Varying a minibinder against TraX

The binder covered a largely helical, hydrophobic surface of the conjugal transfer protein TraX from Eubacteriales, with a polar patch at one edge. All structures and binding effects here were computed rather than measured, and may be mistaken.

Target sequence: MKLSSNALKWIAMAAMLTDHIGLVLFEYLYVYKGPLLGYCTLLQTPWENVVGIVGYTMRVVGRISFPLYCFLLTEGFLHTRSWRKYWLRLMAFALISEIPFSLAVFDMWVGSVRNVFFELATGILMLQGFRMAQRYYDLRRNVWMLLVFCAASAAAWLGQMDYGVEGMVLIAVFYFLREHRTARAGAGGLVAFTGSWESCFGSGALSAVFLLLYSGEKGGQGNKYLFYCFYPLHLLVLFLIRRYALGIM

Starting binder, 66 residues: WSHAKLLLLHIAIGAFFVTMVSLIDSGGASEETKELKRELLKILLEKIIELMKEMVEDTIKTIESQ

Backbone model:
Amino acid sequence: MKLSSNALKWIAMAAMLTDHIGLVLFEYLYVYKGPLLGYCTLLQTPWENVVGIVGYTMRVVGRISFPLYCFLLTEGFLHTRSWRKYWLRLMAFALISEIPFSLAVFDMWVGSVRNVFFELATGILMLQGFRMAQRYYDLRRNVWMLLVFCAASAAAWLGQMDYGVEGMVLIAVFYFLREHRTARAGAGGLVAFTGSWESCFGSGALSAVFLLLYSGEKGGQGNKYLFYCFYPLHLLVLFLIRRYALGIM
Amino acid sequence: WSHAKLLLLHIAIGAFFVTMVSLIDSGGASEETKELKRELLKILLEKIIELMKEMVEDTIKTIESQ
Repeated sequence: MKLSSNALKWIAMAAMLTDHIGLVLFEYLYVYKGPLLGYCTLLQTPWENVVGIVGYTMRVVGRISFPLYCFLLTEGFLHTRSWRKYWLRLMAFALISEIPFSLAVFDMWVGSVRNVFFELATGILMLQGFRMAQRYYDLRRNVWMLLVFCAASAAAWLGQMDYGVEGMVLIAVFYFLREHRTARAGAGGLVAFTGSWESCFGSGALSAVFLLLYSGEKGGQGNKYLFYCFYPLHLLVLFLIRRYALGIM
Repeated sequence: WSHAKLLLLHIAIGAFFVTMVSLIDSGGASEETKELKRELLKILLEKIIELMKEMVEDTIKTIESQ
């Protein structure tokens, strides 16, 4: 079985939705336990454990989303005609997505963490820095590439981006191993394993299965803006469901 | 297992791959420069292995205490 780029995008979006349904709805209900809030009548004491188990399972399954997004970012960088336009698009959607993200995840207008588009945009800058380093030789090239990696990682960590340094490592691995599909999938899976180990027993490593099945083909006519718009829209919808349909303030 | 150690692990992995690619692409480099890169790779790899062992051992001890 082989996966097209378009199929991989749909898998990444479905995993992201699963993750955020688990986070925004189920985990939120479990933590606040309906009776304590006084607003949720759908959750009863016998069902409390089911809500927790379902929410956690969705988070576990959803861990494959971010590595796939990082991979698709790297592929997009390699095929783009203009990296500056690609970066600007990511930044525009980062700014658009910040309010839906903060409302859905933190129930606040301005949360403590920046959404994933900020991280992906930083990744593009890092990749361009790696590409520019190729004009140097020997130790000078190594130093420039290390400085670029460290600067991007510092920006991700100090900027409080959603996945921190993990995203920079994933993007770097996918870029450097772009010619070796098995090693690329394995190294990306390993990084995702370490990032998801503590919370979800390393389930992010399962993204490697999808990367191994990836054919490199585009896979039919996709809507390129669906991929970008999905992120802010699904988060806004989940927030509205939580706030107004479930009656949780 | 602390967030600081996870951060260090990810930085070490990233630096390892950057240095490895730089070494592979250094065909015209002096042997002194290549040896420096090899030593850096060794240090990074040793740290990565150490941190991964700690991560797994910490989880095992947590499971055993239940």

The binder's first helix lay across target residues including Phe130, Met145, Val169 and Phe176, while its second reached Asp138 at one end and Trp197 at the other. Each mutant was made from, and compared with, the best design so far, called the incumbent. All edits were to the binder.

Thr19Val changed a first-helix threonine that only grazed the target's Asn142 and Leu146. Its predicted effect on binding was unfavorable, and Thr19 stayed. The mutant could not be placed reliably on the target. Valine is similar in size but lacks the hydroxyl, so polarity beside Asn142 may have mattered.

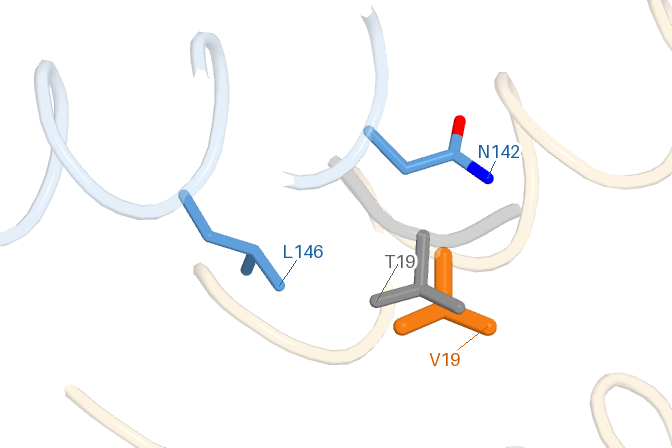
Thr19Val, with the old side chain gray, the new one orange, and target Asn142 and Leu146 blue. Throughout, dashed lines are the polar contacts of just the one model drawn; the text follows the consensus of the predictions, so the two can differ.

Val18Asn replaced a first-helix valine nestled among the target's Phe130, Met145, Leu146 and Phe176. Put simply, the binder was predicted to stick far less tightly, and the edit was dropped. No dependable pose emerged. An amide would probably shed water in this greasy pocket without finding replacement hydrogen bonds.

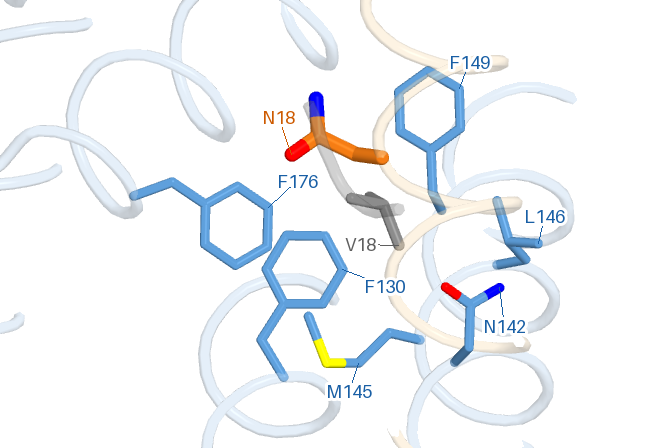
Val18Asn laid onto the earlier pose, near target Phe130, Met145, Leu146 and Phe176.

Lys37Tyr altered a second-helix lysine that hydrogen-bonded to the backbone of target Asp138. With it, the modelled binder held the target far more firmly and became the incumbent. Tyrosine kept that bond and also lay against target Leu139 and Asn142, so its broad ring likely supplied extra packing. Elsewhere, binder His10 reached target Val169, and binder Thr19 hydrogen-bonded to Asn142.

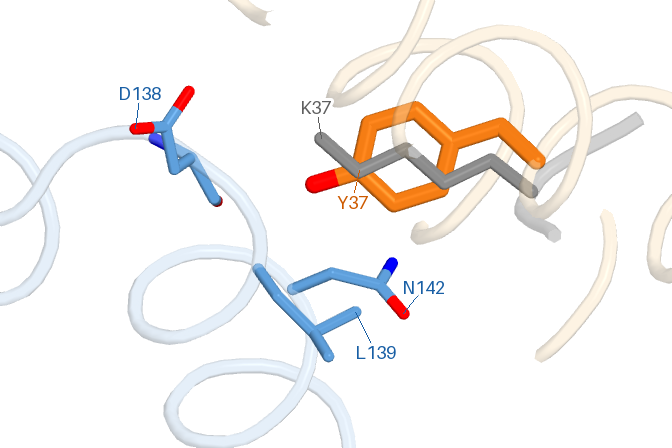
Lys37Tyr beside target Asp138, Leu139 and Asn142.

Val21Glu changed a first-helix valine resting on target Phe176. The prediction flagged it as much looser than the incumbent, so Val21 remained. Its placement was uncertain, but a carboxylate is plausibly a poor partner for a nonpolar ring.

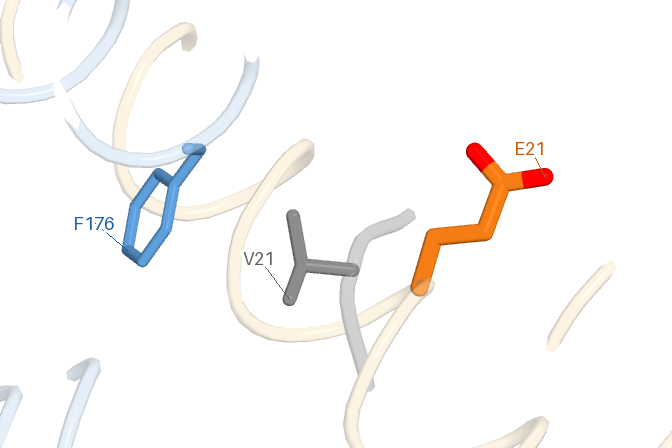
Val21Glu laid onto the earlier pose, beside target Phe176.

Leu6Glu/Val18Arg/Leu36Phe edited the pocket valine and two leucines, Leu6 against target Thr194 and second-helix Leu36 against target Leu139. The trio was expected to leave binding far weaker and was discarded. No convincing complex resulted. A long, charged arginine in the pocket was a likely cause, though the other edits could have contributed.

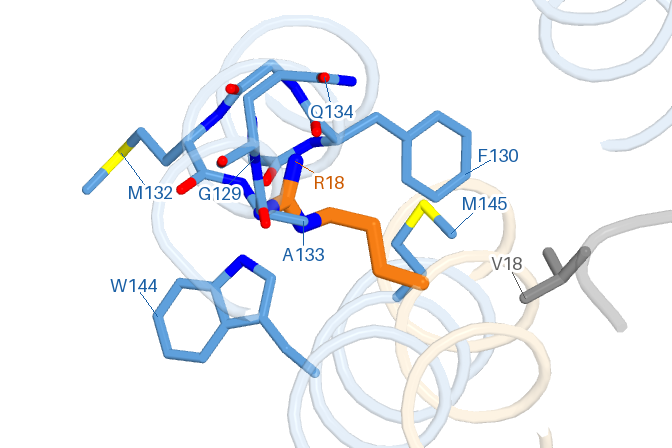
Val18Arg laid onto the earlier pose, near target Phe130, Trp144 and Met145.

Thr59Val replaced a second-helix threonine that both touched and hydrogen-bonded to target Trp197. In the model, this mutant looked like a worse binder than the incumbent, and Thr59 stayed. Valine kept the packing but could not make the bond. That loss apparently outweighed new contacts from binder Ile13 and Met55 to target Val191 and Thr194, respectively.

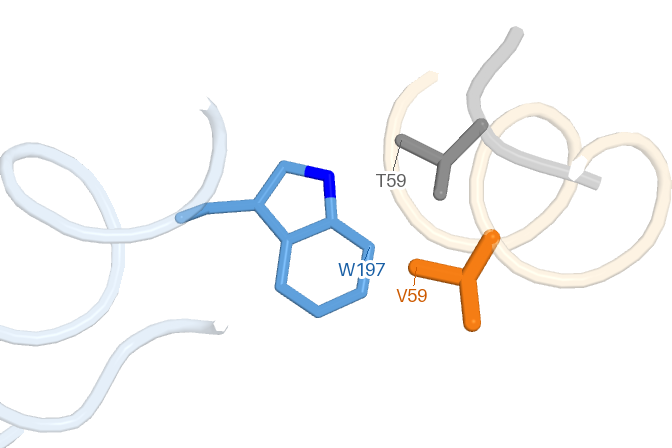
Thr59Val beside target Trp197.

Val18Ile/Tyr37Lys enlarged the pocket valine and removed the tyrosine lying on target Leu139 and Asn142. The computed net effect was about nil, and the incumbent stood. Isoleucine kept the pocket contacts and added target Phe149, whereas lysine only skimmed its neighbors. Binder Thr19 lost its bond to Asn142, and binder Asp25 its salt bridge to target Arg141. Since lysine had already ranked far below tyrosine, isoleucine probably made up the difference.

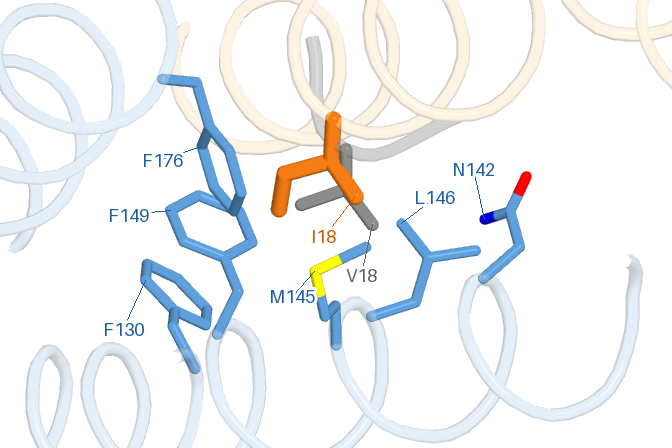
Val18Ile among target Phe130, Met145, Leu146, Phe149 and Phe176.

His10Thr/Ser22His changed two polar first-helix residues. His10 sat against target Val165, Glu166 and Val169 and hydrogen-bonded to Thr194, while Ser22 bonded to target Asn142. In short, the pair was predicted to stick far less tightly and was set aside. There was no trustworthy pose. Threonine may have been too short, or the new histidine too bulky.

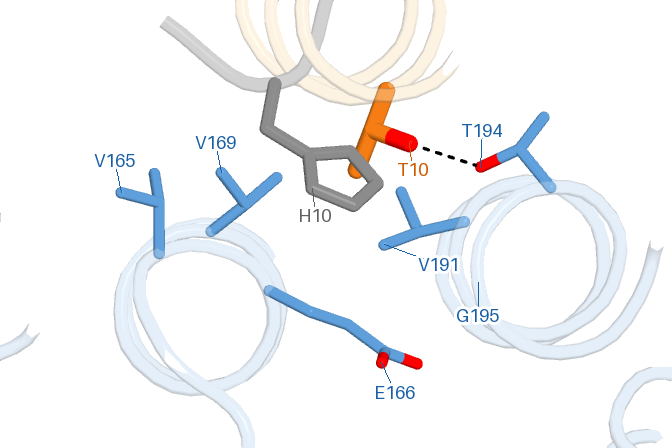
His10Thr near target Val165, Glu166, Val169 and Thr194.

His10Gln changed only that histidine, the partner of target Thr194. With glutamine, the modelled binder held the target far less firmly, so His10 was retained. No clear binding arrangement emerged. Glutamine can also form hydrogen bonds, which suggested that the ring's shape and bonding geometry mattered beyond polarity alone.

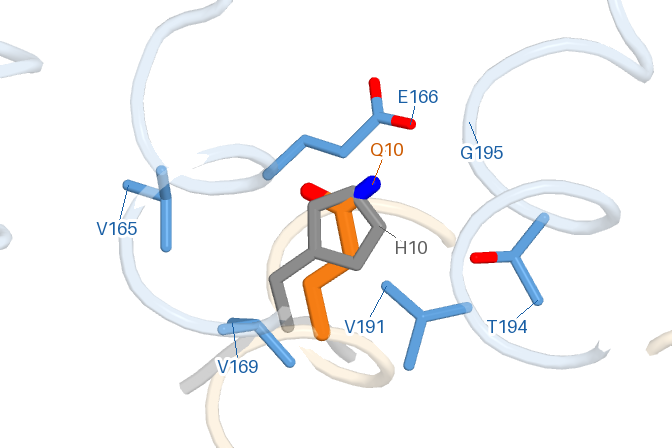
His10Gln near target Val165, Glu166, Val169 and Thr194.

Ile11Tyr/Met55Gln replaced a first-helix isoleucine brushing target Phe149, Ser153 and Val165, and a second-helix methionine lying on target Phe193 and Trp197. The pair was flagged as much looser in prediction and was dropped. Yet tyrosine met target Cys150, Ser153 and Val165 and bonded to the Ala154 backbone, while glutamine kept Trp197 and bonded to the target's Thr194 backbone. Binder Leu36 lost target Leu139, but the contacts did not explain so large a decline.

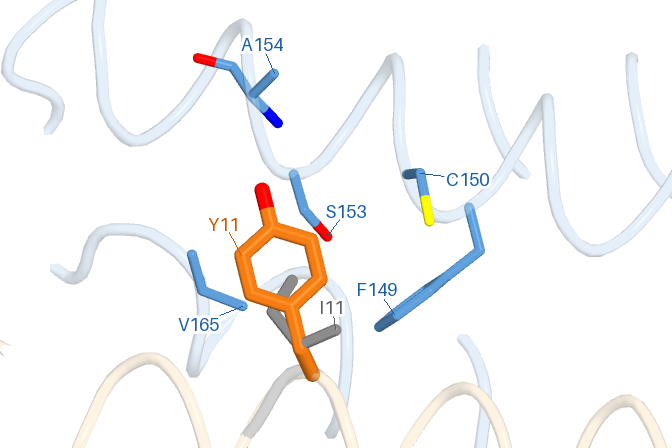
Ile11Tyr near target Cys150, Ser153, Ala154 and Val165.

Leu7Gly/Ala15Lys/Met52Arg spanned both helices. Leu7 rested on target Trp157 and Val165, Ala15 grazed target Leu146 and Phe149, and Met52 touched target Leu190. The edits were expected to leave binding much weaker, and none was kept. The mutant had no reliable placement. Glycine might have destabilized the helix, and both new charges faced hydrophobic surface, but these effects could not be separated.

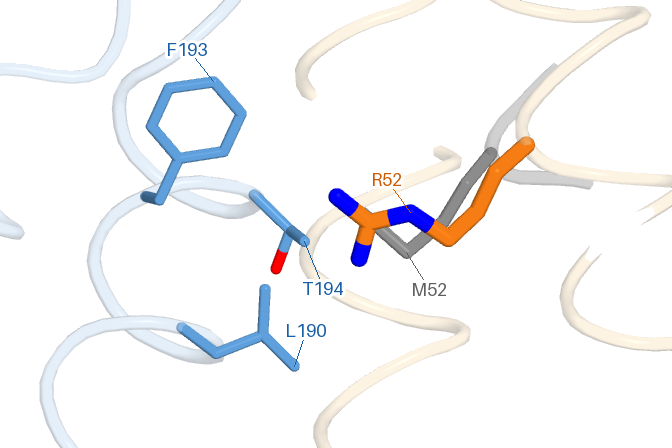
Met52Arg laid onto the earlier pose, near target Leu190, Phe193 and Thr194.

Val18Lys changed only the valine enclosed by target Phe130, Met145, Leu146 and Phe176. As computed, it looked like a far worse binder than the incumbent and was rejected. Its pose was doubtful, but the cost of burying a polar group would fit this result as it did those with asparagine and arginine.

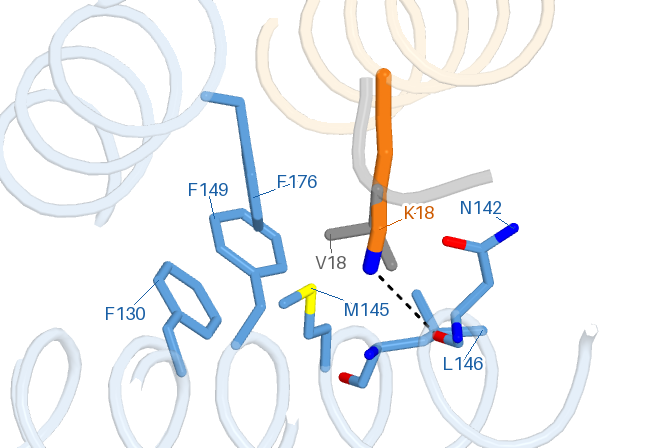
Val18Lys among target Phe130, Met145, Leu146 and Phe176.

Leu7Ser/Val18Ile replaced the same valine along with the leucine on target Trp157 and Val165. The predicted effect was favorable, and this mutant became the incumbent. Serine made only slight contact, isoleucine again reached target Phe149, and binder Tyr37 gained a bond to the target's Leu139 backbone. Fuller packing of the pocket was the likeliest reason, given the earlier isoleucine mutant, although serine's share was unknown.

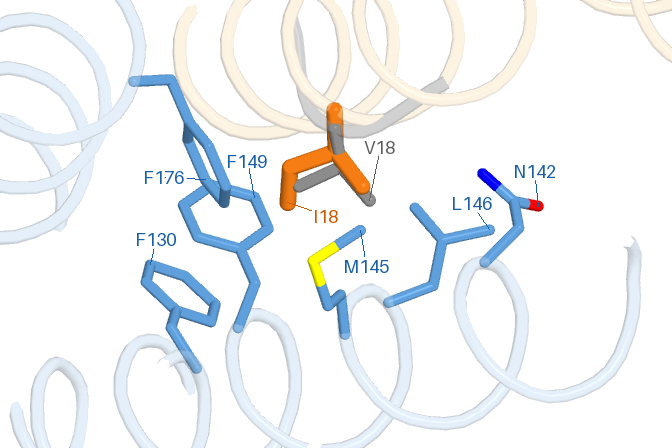
Val18Ile with target Phe130, Met145, Leu146, Phe149 and Phe176.

Ile13Val/Phe17Tyr/Leu40Phe made three conservative swaps. Ile13 touched target Val169, Phe17 lay on target Val173, Leu177 and Ala187, and second-helix Leu40 just reached target Leu146. Put simply, the mutant was predicted to stick far less tightly, and the incumbent stayed. With no credible pose, lost packing, a buried hydroxyl and crowding all remained possible causes.

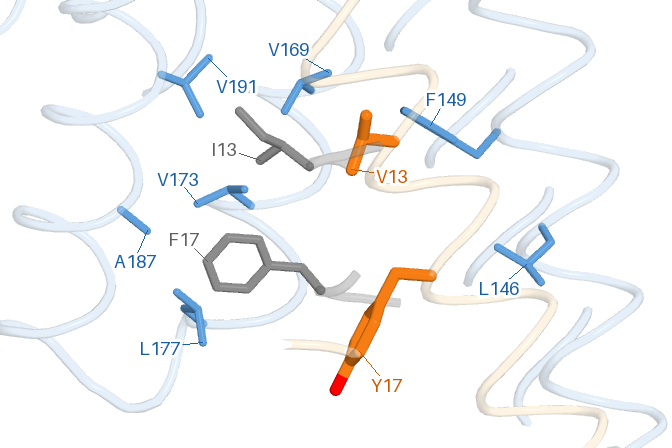
Phe17Tyr and Ile13Val laid onto the earlier pose, near target Val169, Val173, Leu177 and Ala187.

Leu9Ile/Phe17Tyr altered that phenylalanine and a first-helix leucine against target Thr194. With both edits, the modelled binder held the target far less firmly, and neither was carried forward. Again the pose was unresolved. Tyrosine was common to both mutants, casting suspicion on its hydroxyl in a nonpolar site, but it was never tried alone.

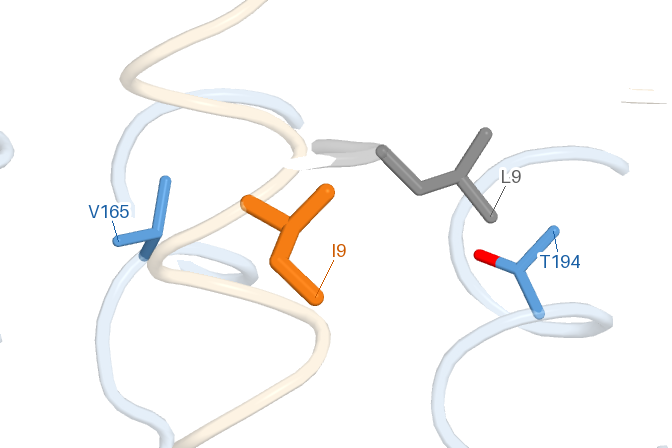
Leu9Ile laid onto the earlier pose, near target Val165 and Thr194.

Trp1Met/Ser22Asp/Thr33Asp changed the terminal tryptophan grazing target Glu198, the serine bonded to target Asn142, and a second-helix threonine brushing target Leu139. The prediction flagged it as tighter, and it became the incumbent. Asp22 formed a salt bridge with target Arg141, bonded to both the side chain and backbone of Asn142, and touched target Met145. The Met1 backbone bonded to Glu198, while Asp33 made little contact. Binder Ile11 gained target Phe149, but binder His10, Ala29 and Leu36 lost target Val165, Asp138 and Leu139, respectively. Charge pairing at Asp22 plausibly helped, though no edit was isolated.

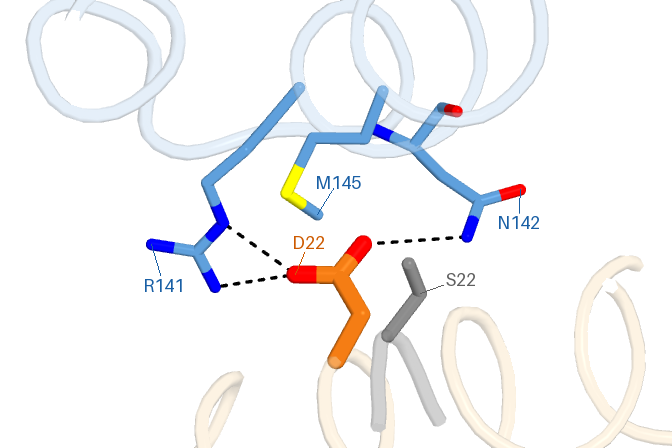
Ser22Asp beside target Arg141, Asn142 and Met145.

The best design overall carried Trp1Met/Leu7Ser/Val18Ile/Ser22Asp/Thr33Asp/Lys37Tyr. It was predicted to bind far better than the start, with a confidently modelled interface.

Final sequence: MSHAKLSLLHIAIGAFFITMVDLIDSGGASEEDKELYRELLKILLEKIIELMKEMVEDTIKTIESQ

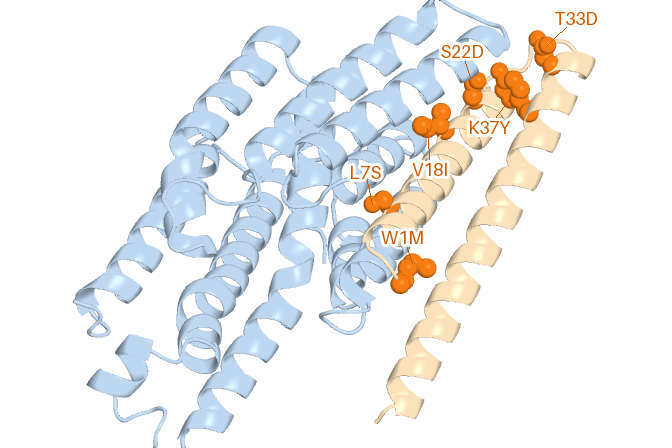
The final complex, with the target pale blue, the binder pale orange, and side chains that differ from the start as orange spheres.

The predictions favored a binder with a nonpolar center on its first helix: isoleucine at 18 filling the pocket out to target Phe149, valine at 21 on target Phe176 and, less certainly, phenylalanine at 17. Around that center they favored specific hydrogen-bonding residues, namely histidine at 10 for target Thr194 and threonines at 19 and 59 for target Asn142 and Trp197. At the polar edge they preferred tyrosine at 37 and, on evidence from a combined mutant, aspartate at 22 facing target Arg141. They argued against polar or charged side chains at 18, a negative charge at 21, replacing His10, and stripping the hydroxyl from Thr19 or Thr59.